# Nanobody contacts on a DUF1330 protein

A methionine on a helix of the target, a DUF1330 domain-containing protein from Cellvibrionaceae, sat among phenylalanines of the starting nanobody.

Target: MSKNNQPAFLLVCGETTGAPMDPEYVKRSAPIAMQTGLMPIAIGEVGNQVEVLEGELPEGVGFVAIEQFPSMDALKEFYHSEQYQSAIPFRKDSFKINFLAAVDGLSQADLEARAKAAAELVE

Starting nanobody: QVQLQESGGGLVQPGGSLRLSCAASGRAENAVASSWFRQAPGKEREFVAVAFLDDGSTFYADSVQGRFTVSRDDAKNTVYLQMNSLKPEDTAVYYCAILVLPYLGFWDFYWGQGTQVTVSS

Co-folded model of the target and the binder:
């Protein structure tokens, strides 16, 4: 198992049904989310907090979210935990996932190196 | 919008006890749980305890299980953290937080300002 010194992000696109979230989903998912360091950093409904500037979102998408974790290992611990997996059936009446993707973030060192390299090309 | 204020922190000797309080004012639409986190210097904020509003069920981090108890007084709109058998590693700023479910289905927190707990001889 490799440890990652950079953040990771869970990208969510889904459709809300309008039904209230089942409290069982929250009870099963929230403790493990808290323990693994999940931090919601963006969430919004299309047409409200989410503005489409170009193109189209996948059919049916009603919300977009970005959840940050301290590392990819933490993100995978959350998602693959027995606790979170047991919660999934309870979210289905309230929203449908179009996709759920884990993305590695760039470390601060990586960002600085990229900026330095780019500055050297522009003389 | 809800405002949270912690109190009850202080300096205590190892093995001692403290009770933290978190008073909520204002309105927290879609609130589902009250919780406690802590952050020691140079460390990330970590989960301590949560109490769900609907049935009062509670969950604790392994490091505090059996020593800390979270409770609520609904009439005072206040949540408490009773901390017993305190250890130096419990030294941290303690934050209360209200877990909310926004309309869109992913949860977020309203955070308090924090109260310092120091366990030292």
């Amino acid at each position: 198992m490799s440890k990652n010194n950079q953040p990771a992000f869970l990208l969510v696109c889904g459709e809300t049904t309008g039904a209230p979230m089942d409290p069982e989903y929250v009870k099963r998912s929230a403790p493990i989310a808290m323990q693994t360091g999940l931090m919601p950093i963006a969430i919004g409904e299309v047409g409200n907090q989410v503005e489409v500037l170009e193109g189209e979102l996948p059919e049916g998408v009603g919300f977009v979210a970005i959840e940050q974790f301290p590392s990819m290992d933490a993100l995978k611990e959350f998602y693959h935990s027995e606790q979170y997996q047991s919660a999934i059936p309870f979210r289905k009446d309230s929203f449908k996932i179009n996709f759920l993707a884990a993305v590695d973030g760039l470390s601060q060192a990586d960002l600085e190196a990229r900026a330095k390299a780019a500055a050297e090309l522009v003389e | 919008q809800v405002q949270l204020q912690e109190s009850g922190g202080g300096l205590v000797q190892p093995g001692g006890s403290l009770r933290l309080s978190c008073a909520a004012s204002g309105r927290a639409e879609n609130a589902v749980a009250s919780s406690w986190f802590r952050q020691a210097p140079g460390k990330e904020r970590e989960f301590v305890a949560v109490a769900f509003l609907d049935d009062g069920s509670t969950f604790y981090a392994d490091s505090v299980q059996g020593r800390f108890t979270v409770s609520r007084d609904d009439a005072k709109n206040t949540v408490y953290l009773q901390m017993n058998s305190l250890k130096p590693e419990d030294t941290a700023v303690y934050y209360c937080a209200i877990l909310v479910l926004p309309y869109l289905g992913f949860w977020d927190f309203y955070w308090g300002q924090g109260t310092q707990v120091t366990v030292s001889s």

All structures and binding changes here were computed, not measured. Each design was made from the best so far, called the reference, and compared with it. Mutations were always in the binder, whose numbering is sequential and follows no antibody scheme.

## CDR3 and CDR2 across the strands and helix

The first design had isoleucine in place of Leu99, asparagine in place of Phe106 and valine in place of Trp107. Predicted verdict: an impaired binder. Ile99 met target Met34, but Asn106 only grazed the strands where phenylalanine had covered target Val12, Ile43 and Glu67. Val107 lost target Ala30, Ala33 and Leu38. Reduced hydrophobic burial was a likely cause.

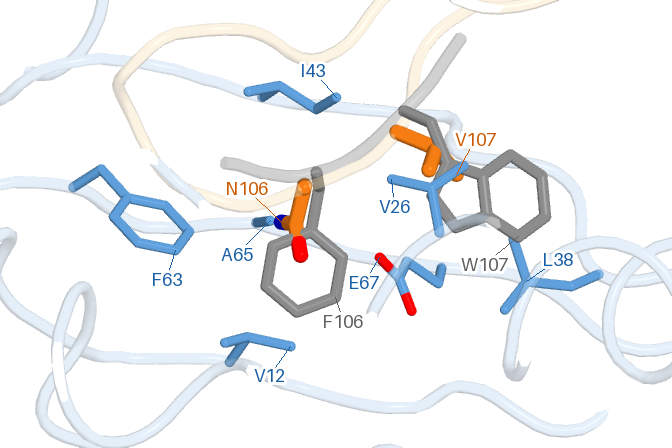
Asparagine in place of Phe106 and valine in place of Trp107 (old gray, new orange), with target Val12, Leu38 and Ile43 (blue). Here and below, any dashes link polar atoms that lie close in one sampled model; the discussion ignores those that don't recur across predictions.

Tryptophan in place of Phe52, asparagine in place of Asp54 and isoleucine in place of Leu101 put predicted binding far below the reference. The original residues had touched target Met21, Val26 and Lys27, with Asp54 forming a salt bridge to the lysine. The mutant could not be placed reliably, so its contacts offered no explanation.

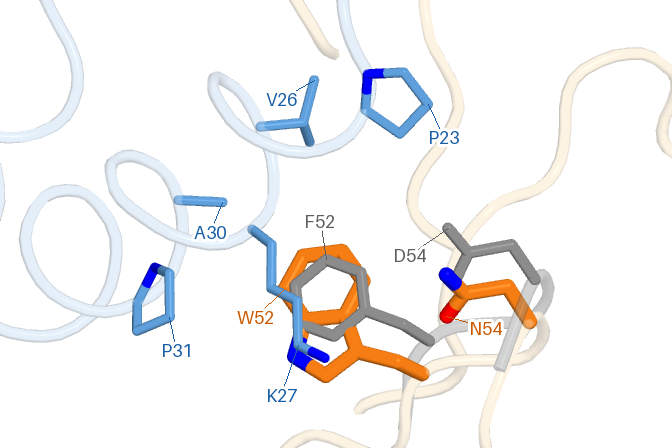
Tryptophan in place of Phe52 and asparagine in place of Asp54, with target Val26 and Lys27.

Next came phenylalanine in place of both Tyr103 and Leu104, with methionine in place of Phe106. Predicted call: little change in binding. Residue 103 left target Glu45, Phe104 moved to target Phe95, and Met106 lay against target Ile43, Phe63 and Ala65. One set of hydrophobic contacts apparently substituted for another, and the starting design remained the reference.

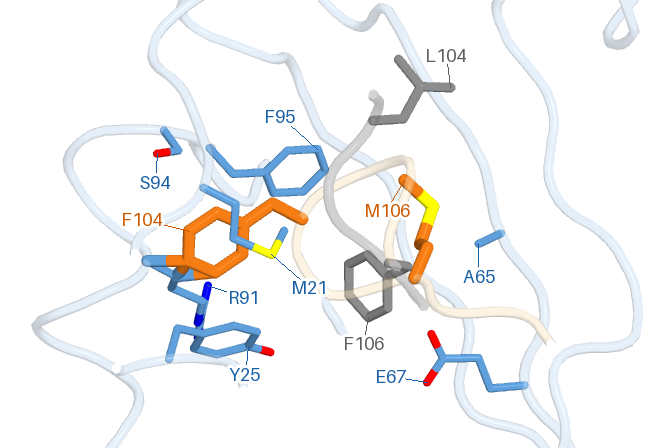
Phenylalanine in place of Leu104 and methionine in place of Phe106, with target Ala65 and Phe95, the old binder overlaid on the new pose.

What tryptophan in place of Leu104 and tyrosine in place of Gly105 did to modelled binding was strengthen it. Trp104 kept target Phe63 and reached Thr16, Gly18 and Pro20. Tyr105 took over the leucine's contacts with target Ile43 and Glu45, so the rings together probably buried more surface. This design became the reference.

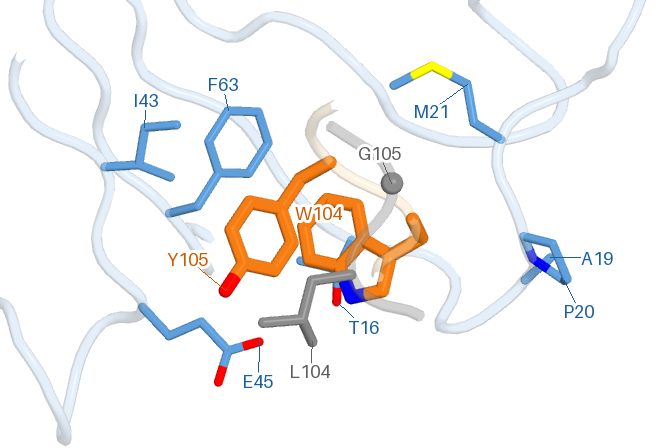
Tryptophan in place of Leu104 and tyrosine in place of Gly105, with target Pro20, Ile43 and Phe63, the old binder overlaid on the new pose.

Leucine in place of Phe52 and tyrosine in place of Phe106 made predicted binding inferior to the reference. Leu52 kept target Lys27 but lost Pro31, while Tyr106 still met target Ile43. Either shorter reach or a hydroxyl in nonpolar surroundings could have been responsible.

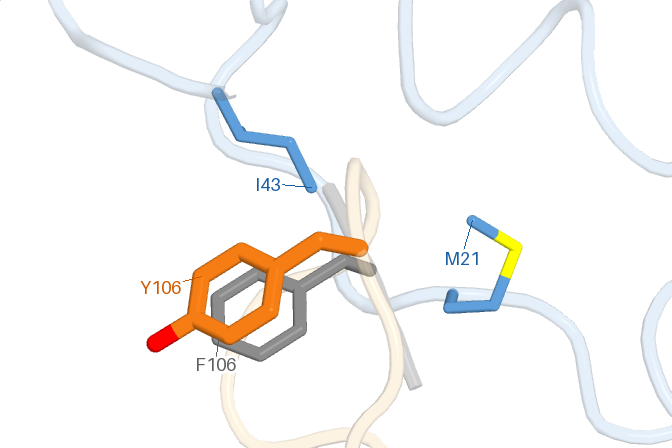
Tyrosine in place of Phe106, with target Met21 and Ile43.

Another design carried leucine in place of Trp104 and phenylalanine in place of Trp107. It hardly changed computed binding and was not kept. Leu104 retained only target Pro20, and Phe107 held target Ala30 and Ala33 without Ser29. Neither tryptophan's full bulk seemed necessary.

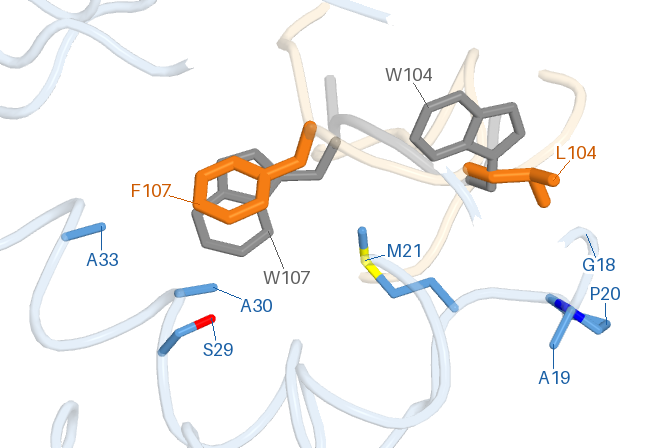
Leucine in place of Trp104 and phenylalanine in place of Trp107, with target Pro20, Ala30 and Ala33.

## The helix from target Pro23 to Met34

For threonine in place of Ser34 and tyrosine in place of Trp107, the predicted verdict was an equivalent binder. Binder residue 34 had no lasting contact either way. Tyr107 hydrogen-bonded to target Ser29 and the Ala30 backbone, but binder Val50 and Leu99 lost target Pro31 and Met34, perhaps cancelling the gain. The reference stood.

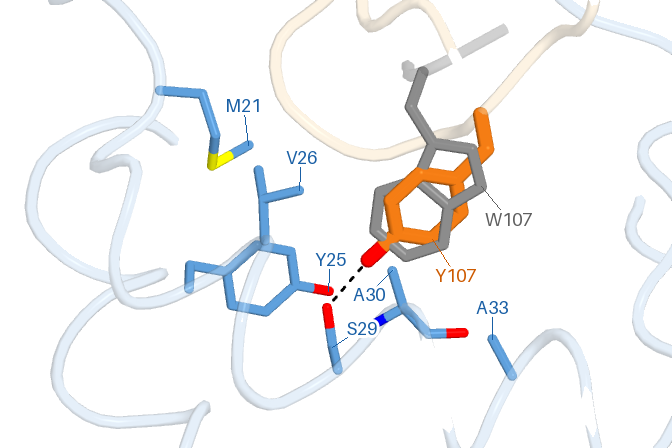
Tyrosine in place of Trp107, with target Ser29 and Ala30.

Valine in place of Phe52 and asparagine in place of Asp54 ranked below the reference in predicted binding. The short valine reached target Lys27 but not Pro31, and neutral Asn54 gave up the salt bridge to that lysine. The cost of each could not be separated.

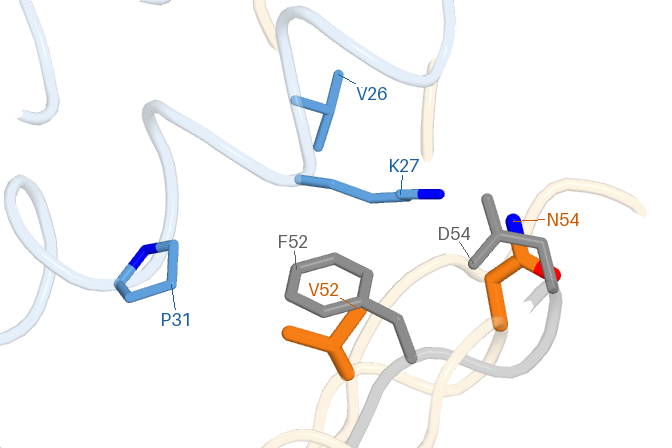
Valine in place of Phe52 and asparagine in place of Asp54, with target Lys27 and Pro31.

Glutamate in place of both Asp55 and Leu101 followed. Predicted call: reduced binding. Glu55 preserved the salt bridge to target Lys27, whereas Glu101 kept target Met21 but lost Val26. A charge beside these nonpolar side chains seemed the likelier problem.

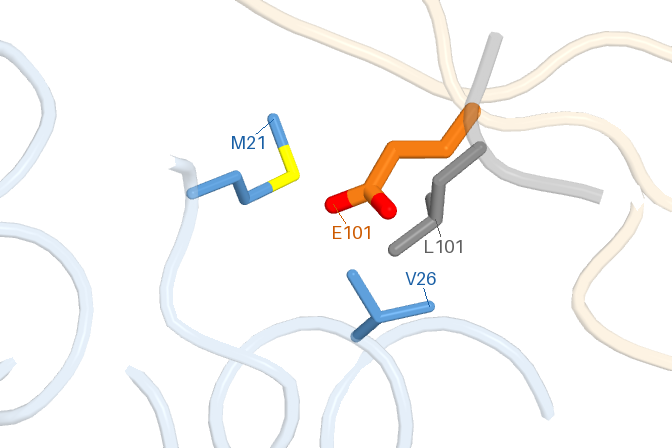
Glutamate in place of Leu101, with target Met21 and Val26.

Alanine in place of Leu99 and leucine in place of Phe109 left modelled binding about as it was. Both smaller side chains drew back from target Met34, but binder Ser35 and Trp107 gained contact with it, possibly compensating. The design was not adopted.

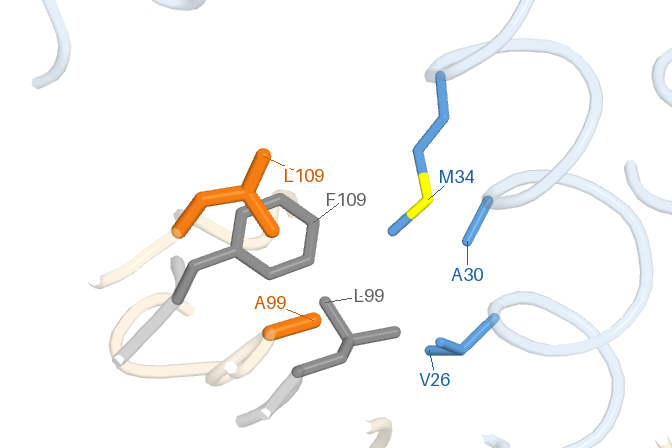
Alanine in place of Leu99 and leucine in place of Phe109, with target Met34.

Glutamate in place of Asp54 and leucine in place of Phe109 made the binder superior in predicted binding, and this became the reference. Glu54 lost the salt bridge to target Lys27 and only brushed Pro23, while Leu109 loosened contact with target Met34. These contacts did not explain the gain, but suggested that this salt bridge was dispensable.

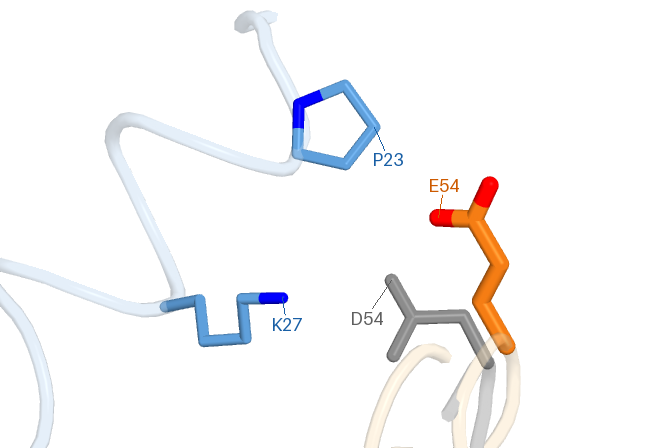
Glutamate in place of Asp54, with target Pro23 and Lys27.

The next design had arginine in place of Phe59, glutamate in place of Tyr103 and isoleucine in place of Leu109. It hurt computed binding badly. Arg59 traded ring packing against target Lys27 and Pro31 for a hydrogen bond to the lysine's backbone. Glu103 lost a light contact with target Glu45, although Ile109 settled against target Met34. Both new charges may have been repelled by like charges on the target.

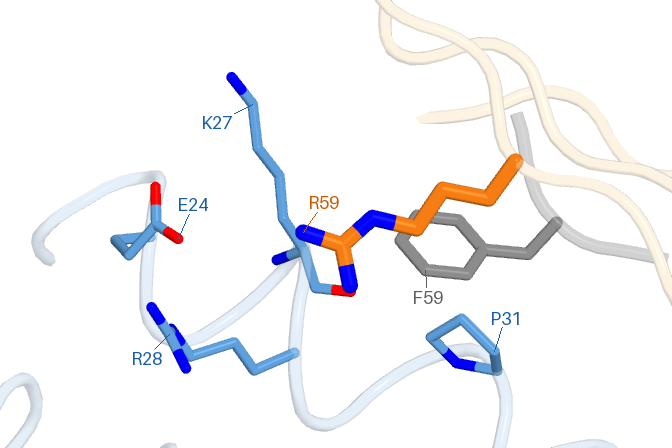
Arginine in place of Phe59, with target Lys27, Arg28 and Pro31.

For phenylalanine in place of Leu99 and valine in place of Leu101, the predicted verdict was an impaired binder. Phe99 left target Met34 for Val26 and Ala30, while the shorter Val101 kept target Met21 but lost Val26. Both positions stayed hydrophobic, which pointed to shape as the cause.

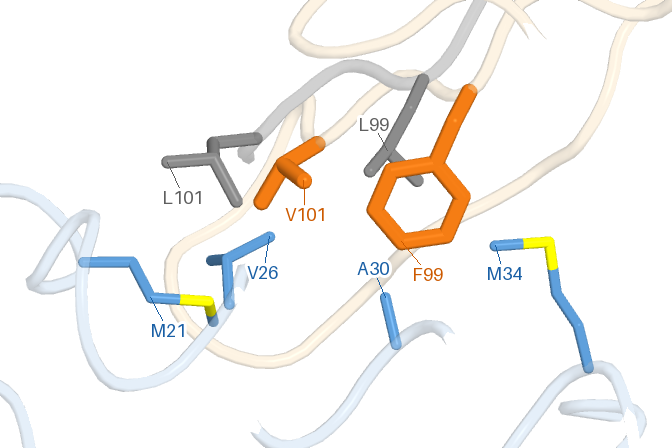
Phenylalanine in place of Leu99 and valine in place of Leu101, with target Met21, Val26 and Met34.

Tyrosine in place of Phe52 and serine in place of Asp55 fell far below the reference in modelled binding. Phe52 had covered target Val26, Lys27 and Pro31, and Asp55 had supplied the remaining salt bridge to that lysine. No dependable complex emerged, so blaming the added hydroxyl or the lost charge would be conjecture.

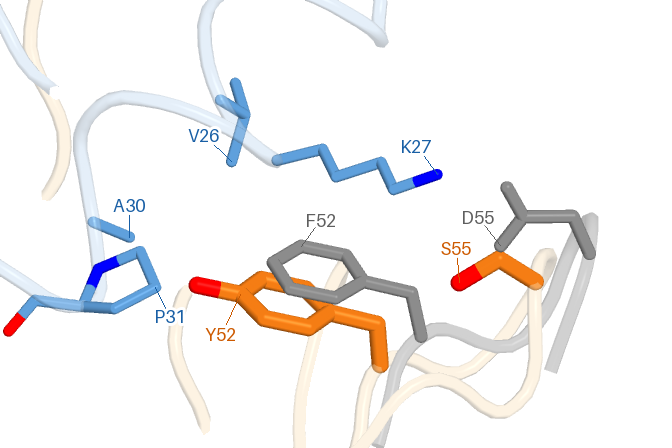
Tyrosine in place of Phe52 and serine in place of Asp55, with target Val26, Lys27 and Pro31.

## Around target Met21, Pro40 and Ile43

Then came phenylalanine in place of Leu101 and aspartate in place of Tyr103. Predicted call: reduced binding. Phe101 kept target Met21 and Val26, while Asp103 lost the tyrosine's glancing contact with target Glu45. Repulsion between acids was again plausible.

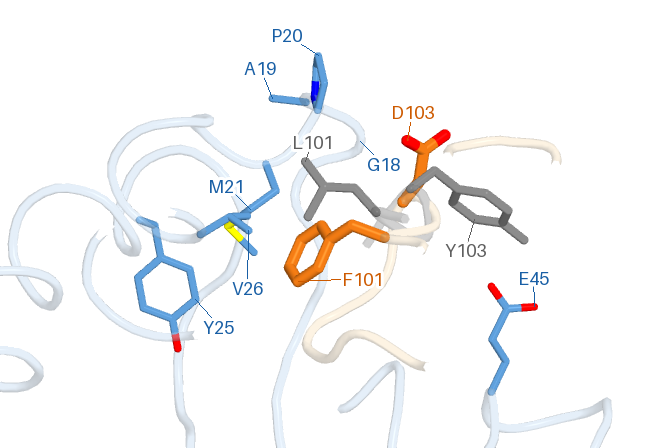
Phenylalanine in place of Leu101 and aspartate in place of Tyr103, with target Met21, Val26 and Glu45.

What valine in place of Pro102, tyrosine in place of Trp107 and phenylalanine in place of Leu109 did to predicted binding was strengthen it greatly. The pose shifted, and Val102 reached target Ile43 where proline had made no lasting contact. Tyr107 kept target Ala30 and Ala33 and hydrogen-bonded to Ser29, while Phe109 pressed against target Met34 and Pro40. Removing proline may have let the loop resettle, though no mutation was isolated. This became the reference.

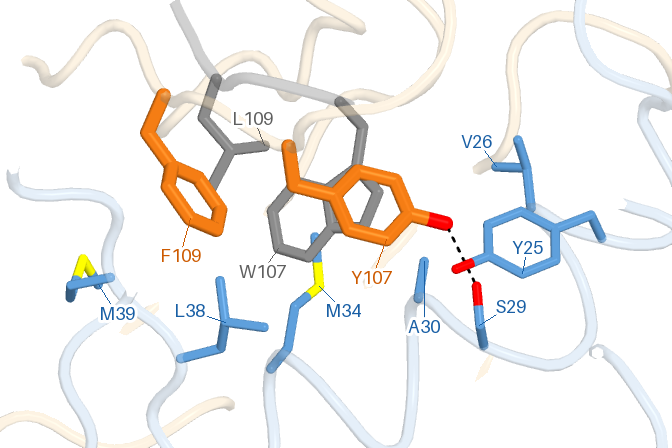
Tyrosine in place of Trp107 and phenylalanine in place of Leu109, with target Ser29, Ala30 and Met34.

Aspartate in place of Glu29, with glycine in place of both Asn30 and Asp108, made expected binding far inferior. The CDR1 positions had no stable contact before or after. Gly108 only skimmed target Pro40, where aspartate had rested, and binder Val102, Trp104 and Phe106 lost target Ile43, Pro20 and Phe63, respectively. Despite new contacts elsewhere, the glycines may have left the loops too flexible.

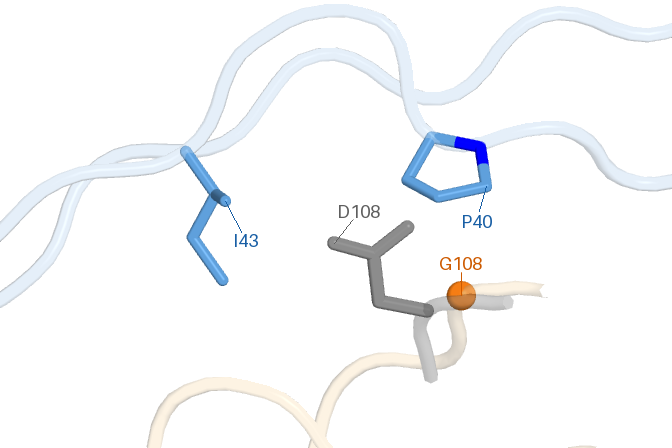
Glycine in place of Asp108, with target Pro40 and Ile43.

## The whole interface

The best design, predicted to bind far better than the start, carried Glu54, Val102, Trp104, Tyr105 and Tyr107, with Phe109 restored.

Final nanobody: QVQLQESGGGLVQPGGSLRLSCAASGRAENAVASSWFRQAPGKEREFVAVAFLEDGSTFYADSVQGRFTVSRDDAKNTVYLQMNSLKPEDTAVYYCAILVLVYWYFYDFYWGQGTQVTVSS

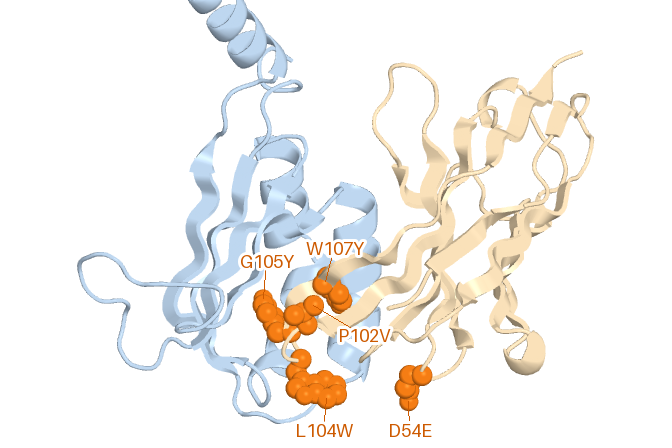
The final complex, target pale blue and binder pale orange, with side chains that differ from the start as orange spheres.

The predictions favored a largely aromatic binding face. Along the helix, binder Phe52 and Phe59 covered target Pro31, Asp55 supplied an acid for target Lys27, and Tyr107 hydrogen-bonded to target Ser29. Binder Phe37, Phe47, Leu99 and Phe109 surrounded target Met34. Toward the strands and the adjoining loop, the favored design set aliphatic Leu101 and Val102 against target Met21 and Ile43, followed by rings at 103 to 106. In its final pose, binder Tyr103 and Tyr105 also hydrogen-bonded to target Gln49 and Tyr84.

Because mutations came in groups, the warnings are tentative. The predictions disfavored designs that replaced Phe52 or Leu101, put arginine at 59 or an acid at 103, removed the acid at 55, added polarity at 106, shrank 107 to valine, or introduced glycines at 30 and 108.